Q: The stretch of target helix at issue here carries one tryptophan, a broad aromatic surface with a polar edge. The target is a ferritin-like domain-containing protein from Flavobacteriaceae, and the binder is a 72-residue minibinder. Before any swap, how does the binder meet that tryptophan and its surroundings?
Target sequence: METYSEKTGSKVNELLARTIDAKKGYEMAFENVKDVSLKSYFDKKVTEREMFADQLKAVIGSLGEDATETEGSMQGSAHRVWMDLKTTFSVDNNEAILEEAIRGEKKAVEDYKEVLNETYLSAQAKNIIESQLSMIQNSLATVKSLEDIN
Starting binder sequence: MTIEELIDEIYDIFEDAVDEGDKEESEKEILKAFKDYYEENGVSPRFIRLFIESMRALNKIFKELERRERRR

Modelled complex:
Amino acid sequence: METYSEKTGSKVNELLARTIDAKKGYEMAFENVKDVSLKSYFDKKVTEREMFADQLKAVIGSLGEDATETEGSMQGSAHRVWMDLKTTFSVDNNEAILEEAIRGEKKAVEDYKEVLNETYLSAQAKNIIESQLSMIQNSLATVKSLEDIN
Amino acid sequence: MTIEELIDEIYDIFEDAVDEGDKEESEKEILKAFKDYYEENGVSPRFIRLFIESMRALNKIFKELERRERRR
């Protein structure tokens, strides 16, 4: 049976995997869009998700656990391979990319809420994860707005 | 069946490939999906390109699975 610290570290490592997947997803979006303003937005999101990953690694370390999910998930890797295929053969590249960003951000919101609701966290760790959730919710609203004008 | 529906079916095949880890079965599933599309729609240069790229994509997935297994 896992200790409390091991169980909590495992849950935060799942968020780290999601964050690395999101970072890689935004890198792919950056490379596949041609619009300069969309490229700038996605590049900013890459930096933001890199910051999230660093913060989550610090949370994991404060529990005495190792950050193990630094490559993202295999499911995320396969999803990105499929997205590359889809964007290559799509007529509306920007819409496909924005739709995937919306799906990814919705999943991230769900995962962050689950960790916050179902995992005991120190006050500092909770504040970090809540701040990241708030920023993800803002990103979701922005991506939905960008999809509407595309 | 449209190209978009075929691409969506390929997503499911890739997801199963990650879960099951059986490259030969995944290749058979791709071939079946493309055969079913071909029987309704015929062959085009775009169809051939999509098939080639789908098989290359599957190979990338299994190379990554193998790489992760060696590290674990």
């Amino acid at each position: 049976m896992e200790t409390y610290s091991e169980k909590t570290g495992s849950k935060v490592n799942e968020l780290l995997a999601r964050t690395i997947d999101a970072k890689k997803g935004y890198e792919m979006a950056f490379e596949n869009v041609k619009d300069v303003s969309l490229k700038s937005y996605f590049d900013k999101k890459v930096t933001e998700r890199e910051m999230f990953a660093d913060q989550l690694k610090a949370v994991i370390g404060s529990l005495g656990e190792d950050a193990t999910e630094t490559e993202g998930s295999m499911q995320g890797s396969a999803h990105r391979v499929w997205m590359d295929l889809k964007t290559t053969f799509s007529v509306d590249n920007n819409e496909a990319i924005l739709e995937e960003a919306i799906r990814g951000e919705k999943k991230a919101v769900e995962d962050y809420k689950e960790v916050l609701n179902e995992t005991y966290l120190s006050a500092q760790a909770k504040n970090i994860i809540e701040s990241q959730l708030s920023m993800i919710q803002n990103s979701l609203a922005t991506v939905k707005s960008l999809e509407d004008i595309n | 069946m449209t190209i978009e529906e075929l691409i969506d079916e390929i997503y499911d095949i890739f997801e199963d490939a990650v879960d099951e880890g059986d490259k030969e079965e995944s290749e058979k599933e791709i071939l079946k999906a493309f055969k079913d599309y071909y029987e309704e729609n015929g062959v085009s240069p775009r169809f051939i390109r999509l098939f080639i790229e789908s098989m290359r994509a599957l190979n990338k997935i299994f190379k990554e699975l193998e790489r992760r297994e060696r590290r674990r």

A: The tryptophan is W82 of the target. Binder helix 1 covers it with I7, Y11 and F14, and the backbone of I7 also hydrogen-bonds to it. Binder helix 3 runs alongside: R46, R49, L50 and E53 reach target F89, I61 rests on A78 and V81, and L65 meets M74. At the far end, R67, R68 and R71 gather around target E71. Structures and binding changes alike come from a structure prediction model's calculations, not from the lab.

Q: Take a first mutant with I7A, E64D and R68G. I7 touches W82, K86 and F89; E64 lies by M74 and close to E71, a like charge; R68 hydrogen-bonds to S77 and to the backbone of E71 and G72. What happens?

A: The modelled interface deteriorates badly, and the parent sequence stays as it was. The model no longer places these residues reliably, so there are no new contacts to read. A likely reason is lost reach: alanine is much smaller than isoleucine, and glycine has no side chain to replace arginine's hydrogen bonds. The three swaps come together, so the blame can't be divided.

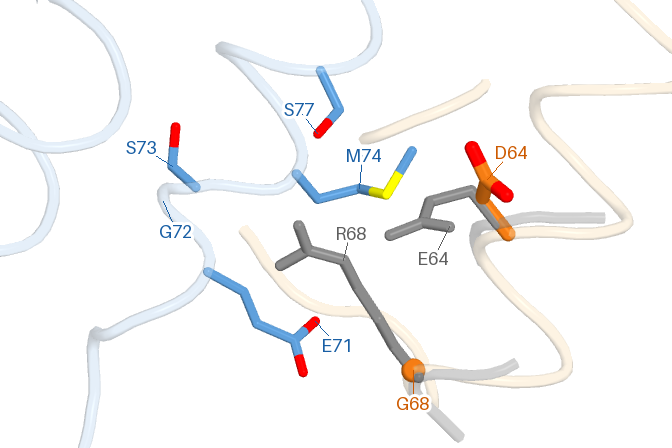
Close-up of R68G and E64D laid onto the earlier design's pose, with the old side chains gray, the new ones orange and target residues E71, G72, S73, M74 and S77 blue. Only one of the repeated predictions is pictured each time, with dashes for its possible hydrogen bonds; the description keeps to bonds found in a majority of the models.

Q: Next, in the middle of helix 3, L50F, E53L and S54A. L50 sits on L85 and F89, E53 on F89, and S54 only grazes L85. Is more hydrophobic surface useful here?

A: This mutant is much less likely to bind, by the model, so none of the three is kept. The predicted pose is too uncertain to show what replaces the old contacts. Phenylalanine is bulkier than leucine and may not fit the space L50 fills, though the set doesn't isolate that swap.

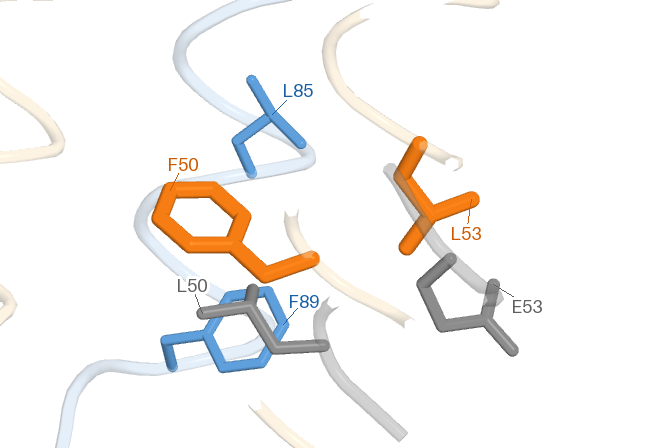
Close-up of L50F and E53L, with target residues L85 and F89.

Q: What about I61M with R67Q? I61 lies against A78 and V81, while R67 forms a salt bridge with E71.

A: It is predicted to bind far more weakly, and the parent sequence is unchanged. Glutamine is polar but uncharged, so it cannot keep the salt bridge with E71, which may be part of the cost. Whether methionine at 61 also hurts can't be told from this pair.

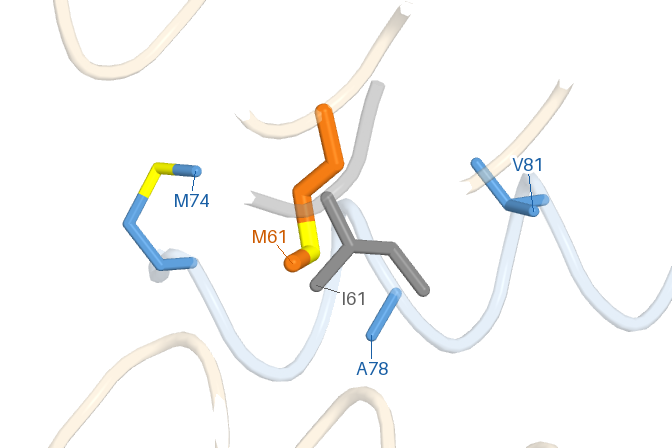
Close-up of I61M, with target residues M74, A78 and V81.

Q: R49 and E53 both rest on F89 of the target. Suppose they become R49F and E53I.

A: The pair is predicted to be severely harmful and is dropped. Two charged side chains give way to two hydrophobic ones beside an aromatic residue, yet the model finds no dependable arrangement for them. The old contacts alone don't explain why the loss is so large.

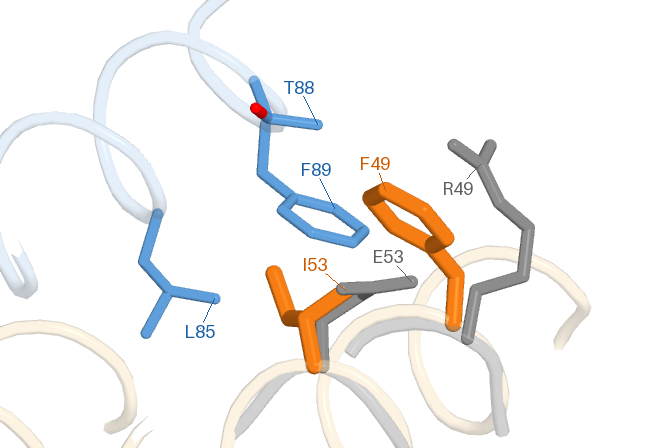
Close-up of R49F and E53I laid onto the earlier design's pose, with target residues L85, T88 and F89.

Q: L50R puts a charge where leucine touches L85 and F89, and R67Y removes one facing E71. How does that mutant do?

A: Much worse: the modelled interface falls apart, and the parent sequence stands. The likeliest reading is a mismatch of character, with a charge set against hydrophobic L85 and F89 while E71 loses its positive partner. Either swap could be responsible, or both.

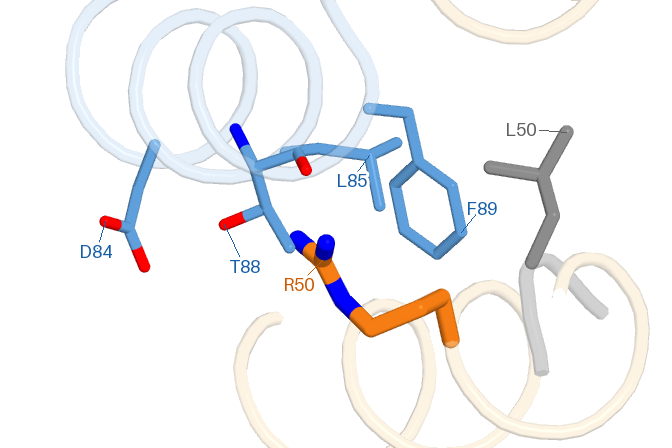
Close-up of L50R laid onto the earlier design's pose, with target residues D84, L85, T88 and F89.

Q: Now Y11R, E15L and I61V. Y11 lies on H79 and W82, E15 has no steady contact with the target, and I61 covers A78 and V81. What does the model say?

A: The modelled interface improves, and all three swaps pass into the parent sequence. R11 still lies on W82, although it comes close to R103, another positive charge. L15 gains a hydrogen bond from its backbone to Q75, and V61 keeps both of I61's contacts. Arginine's long side chain can probably lie along the tryptophan and still leave its charge in water, but the gain belongs to the trio.

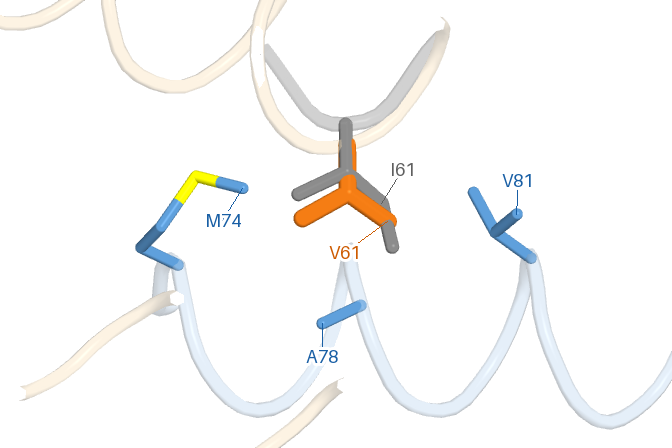
Close-up of I61V, with target residues M74, A78 and V81.

Q: Onto that, E20T and E53K. E20 touches nothing steadily, and E53 rests on F89.

A: This mutant is predicted to bind more tightly, and both swaps are kept. T20 still makes no steady contact. K53 stays on F89 and adds T88, perhaps because lysine's long carbon chain can cover the surface while its charge points to water. R11 now also touches H79 and R103, while R68 loses its hydrogen bond to the backbone of E71.

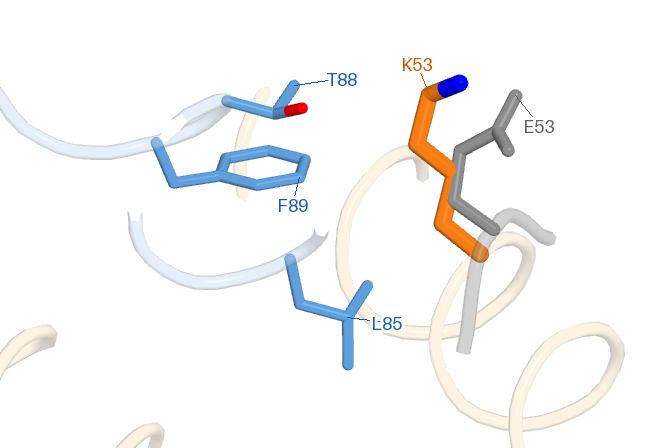
Close-up of E53K, with target residues L85, T88 and F89.

Q: Consider A57L and R68K. A57 sits lightly near V81, and R68 touches M74 and hydrogen-bonds to S77 and the backbone of G72. Lysine keeps the charge, so is it a fair stand-in?

A: Not in this company: the mutant is far less likely to bind, by the model, and the parent sequence remains. Lysine has fewer hydrogen-bonding groups than arginine, so it may not serve both S77 and G72. The larger leucine at 57 is an equally open suspect.

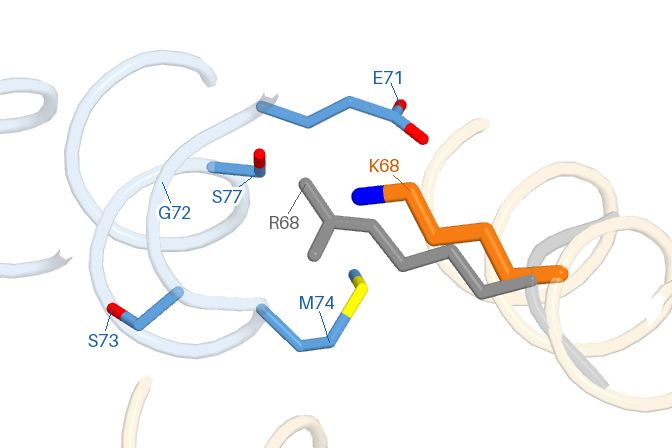
Close-up of R68K laid onto the earlier design's pose, with target residues E71, G72, S73, M74 and S77.

Q: And R11I, F14Y and R68A together? R11 lies across H79, W82 and R103, F14 rests on W82, and R68 is as before.

A: Predicted binding weakens greatly, and nothing is carried forward. Alanine cannot make the hydrogen bonds of R68, which offers one plausible reason. Isoleucine at 11 and the added hydroxyl at 14 may matter too, but no single swap is isolated.

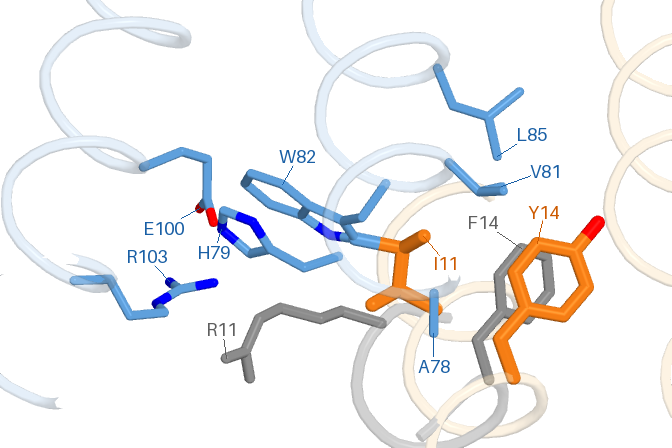
Close-up of R11I and F14Y, with target residues A78, H79, V81, W82, L85, E100 and R103.

Q: Try L15F with L65E. L15 meets Q75, and L65 rests on M74.

A: The swaps are predicted to be very harmful together, so the parent sequence keeps both leucines. Glutamate puts a negative charge where a hydrophobic side chain meets M74, a poor match in polarity. The larger ring at 15 could also contribute.

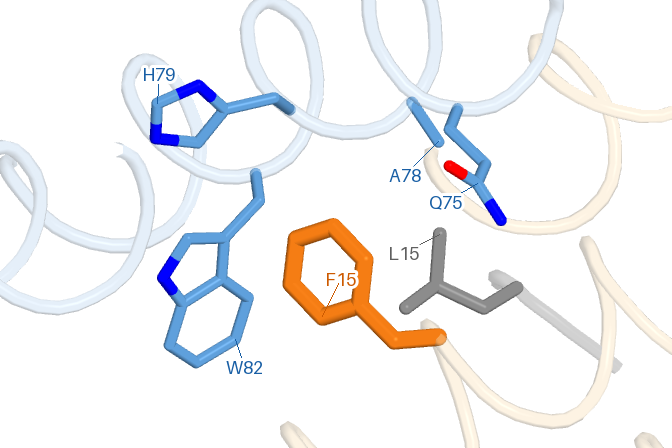
Close-up of L15F, with target residues Q75, A78, H79 and W82.

Q: D19S and R46E change two hydrogen bonds: D19's to Q75, and the one R46's side chain makes to the backbone of F89. What do they cost?

A: Next to nothing, by the model: the modelled interface holds about level, and the parent sequence is retained. S19 has no steady contact, and E46 keeps touching F89 without the hydrogen bond. K60 picks up V81. Neither hydrogen bond seems essential to the prediction, perhaps because the rest of the interface carries it.

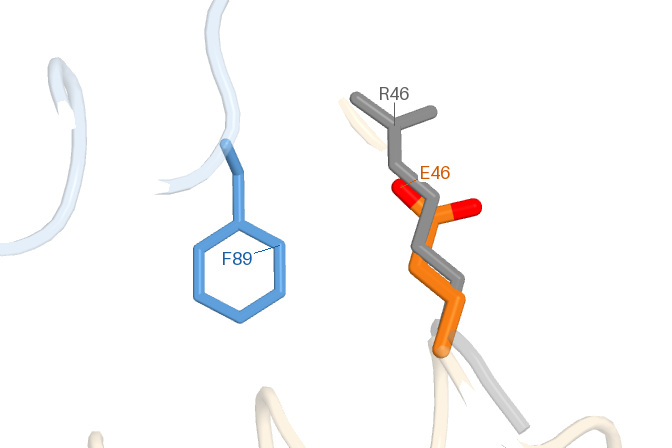
Close-up of R46E, with target residue F89.

Q: What follows from R11M and A57R, which take a charge from one helix and add one to the other?

A: A mutant predicted to bind far more weakly; R11 and A57 stay. Methionine is long and flexible but uncharged, so length alone may not replace arginine beside W82 and H79. Still, a bulky arginine at 57 arrives at the same time and could be the cause.

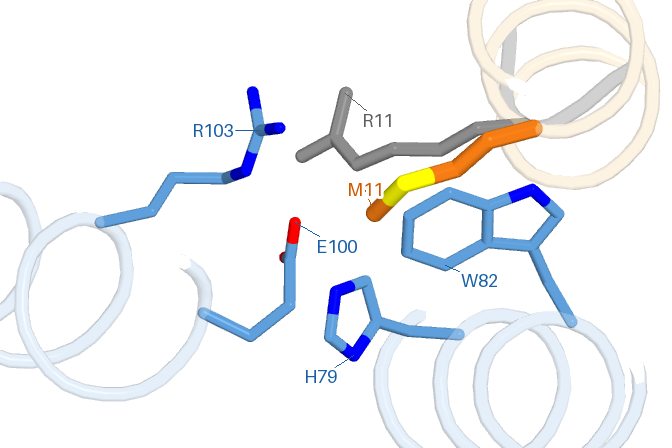
Close-up of R11M laid onto the earlier design's pose, with target residues H79, W82, E100 and R103.

Q: Three helix 3 swaps next: L50Y, L65V and R68T. L50 now rests on F89 alone, L65 on M74, and R68 holds M74, S77 and the backbone of G72.

A: The modelled interface deteriorates sharply, and the parent sequence stays put. Threonine is too short to reach everything arginine does, a probable part of the loss. Tyrosine's bulk at 50 and valine's smaller size at 65 can't be cleared or blamed separately.

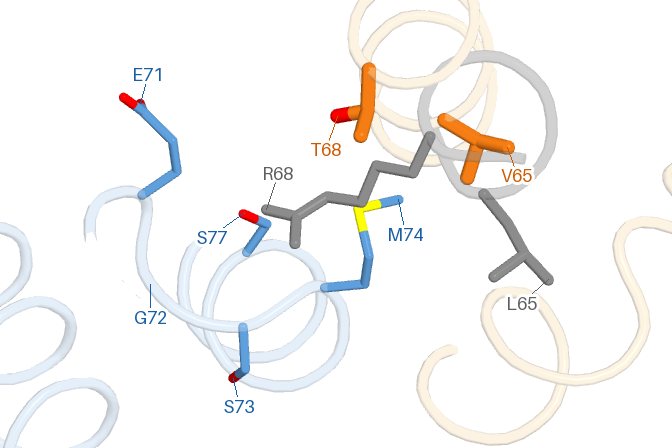
Close-up of R68T and L65V, with target residues E71, G72, S73, M74 and S77.

Q: How about V18A, R46M and E64D? V18 touches M74 and Q75, R46 holds F89, and E64 sits by M74 and E71.

A: Predicted to be harmless as a set, though with no gain, so the parent sequence is unchanged. A18 keeps both contacts, M46 stays on F89 without the hydrogen bond, and D64 adds one to S77. F14 also reaches V81, and L15 reaches H79. The contacts that persist probably make up for the smaller side chain at 18.

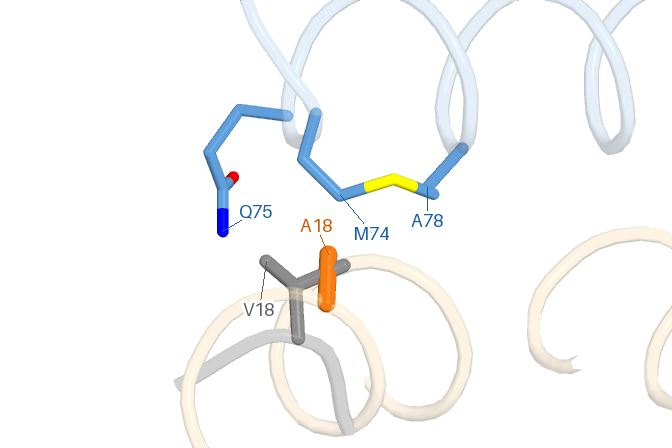
Close-up of V18A, with target residues M74, Q75 and A78.

Q: The same region again, with V18T and E64Q?

A: About as likely to bind as before, by the model, and neither swap is adopted. T18 keeps M74 and hydrogen-bonds to Q75, as its hydroxyl allows. Q64 only skims S77, A78 and V81, and the salt bridge between R67 and E71 disappears. New contacts from L15 to H79 and K60 to V81 may balance those losses.

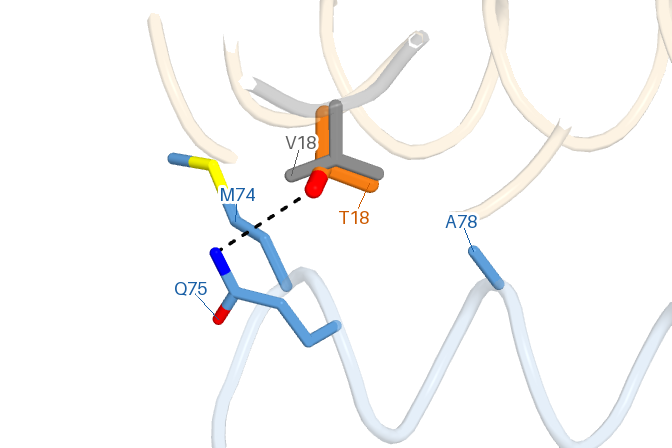
Close-up of V18T, with target residues M74, Q75 and A78.

Q: Finally, back beside the tryptophan: I7L and D8E. I7 touches W82 and K86 and hydrogen-bonds to W82 through its backbone; D8 hovers near W82, K86 and R103.

A: The modelled interface improves greatly, and both swaps join the parent sequence. L7 keeps the backbone hydrogen bond and now rests on L85 and K86. E8 forms a salt bridge with R103 despite lying close to E100, a like charge. R11 gains a hydrogen bond to H79. Glutamate's extra length probably helps it reach R103, but the pair shares the credit.

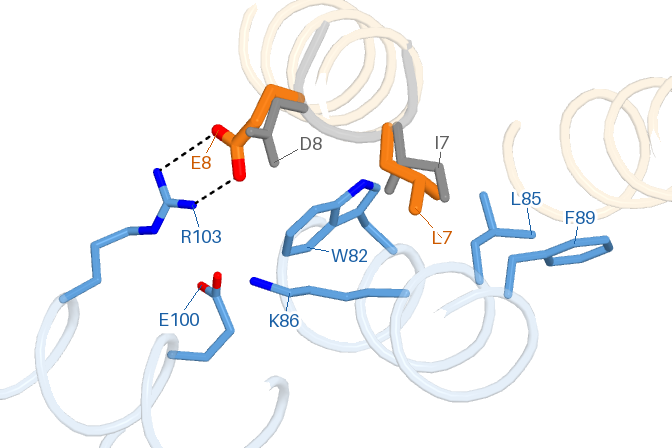
Close-up of I7L and D8E, with target residues W82, L85, K86, F89, E100 and R103.

Q: Which design is best overall, then?

A: The last parent sequence, carrying I7L, D8E, Y11R, E15L, E20T, E53K and I61V. It is predicted to bind far more tightly than the start.
Final binder sequence: MTIEELLEEIRDIFLDAVDTGDKEESEKEILKAFKDYYEENGVSPRFIRLFIKSMRALNKVFKELERRERRR

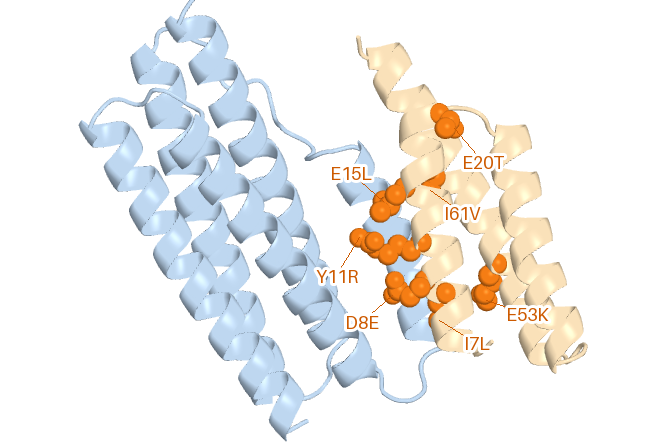
The whole final complex, with the target pale blue, the binder pale orange and the side chains that differ from the start shown as orange spheres.

Q: What does this target want from a binder?

A: The predictions favor a helix 1 that pairs hydrophobic contact with well-placed charge around W82: leucine at 7, glutamate at 8 facing R103, arginine at 11 and phenylalanine at 14. Leucine at 15 suits the model beside Q75. On helix 3, they favor leucine at 50 and lysine at 53 near F89, a compact valine at 61 against A78 and V81, and leucine at 65 on M74. Arginine at 68 looks valuable for S77 and G72: glycine, lysine, alanine and threonine all appear only in mutants predicted to be much worse, though always with other swaps.

The same caution covers what to avoid: aromatic residues or a charge at 50, larger side chains at 57, and uncharged ones at 11. Positive charge at 67 suits E71, yet one mutant holds level without that salt bridge. Positions 18, 19, 46 and 64 look more forgiving, since the changes tried there include sets that leave the prediction about level.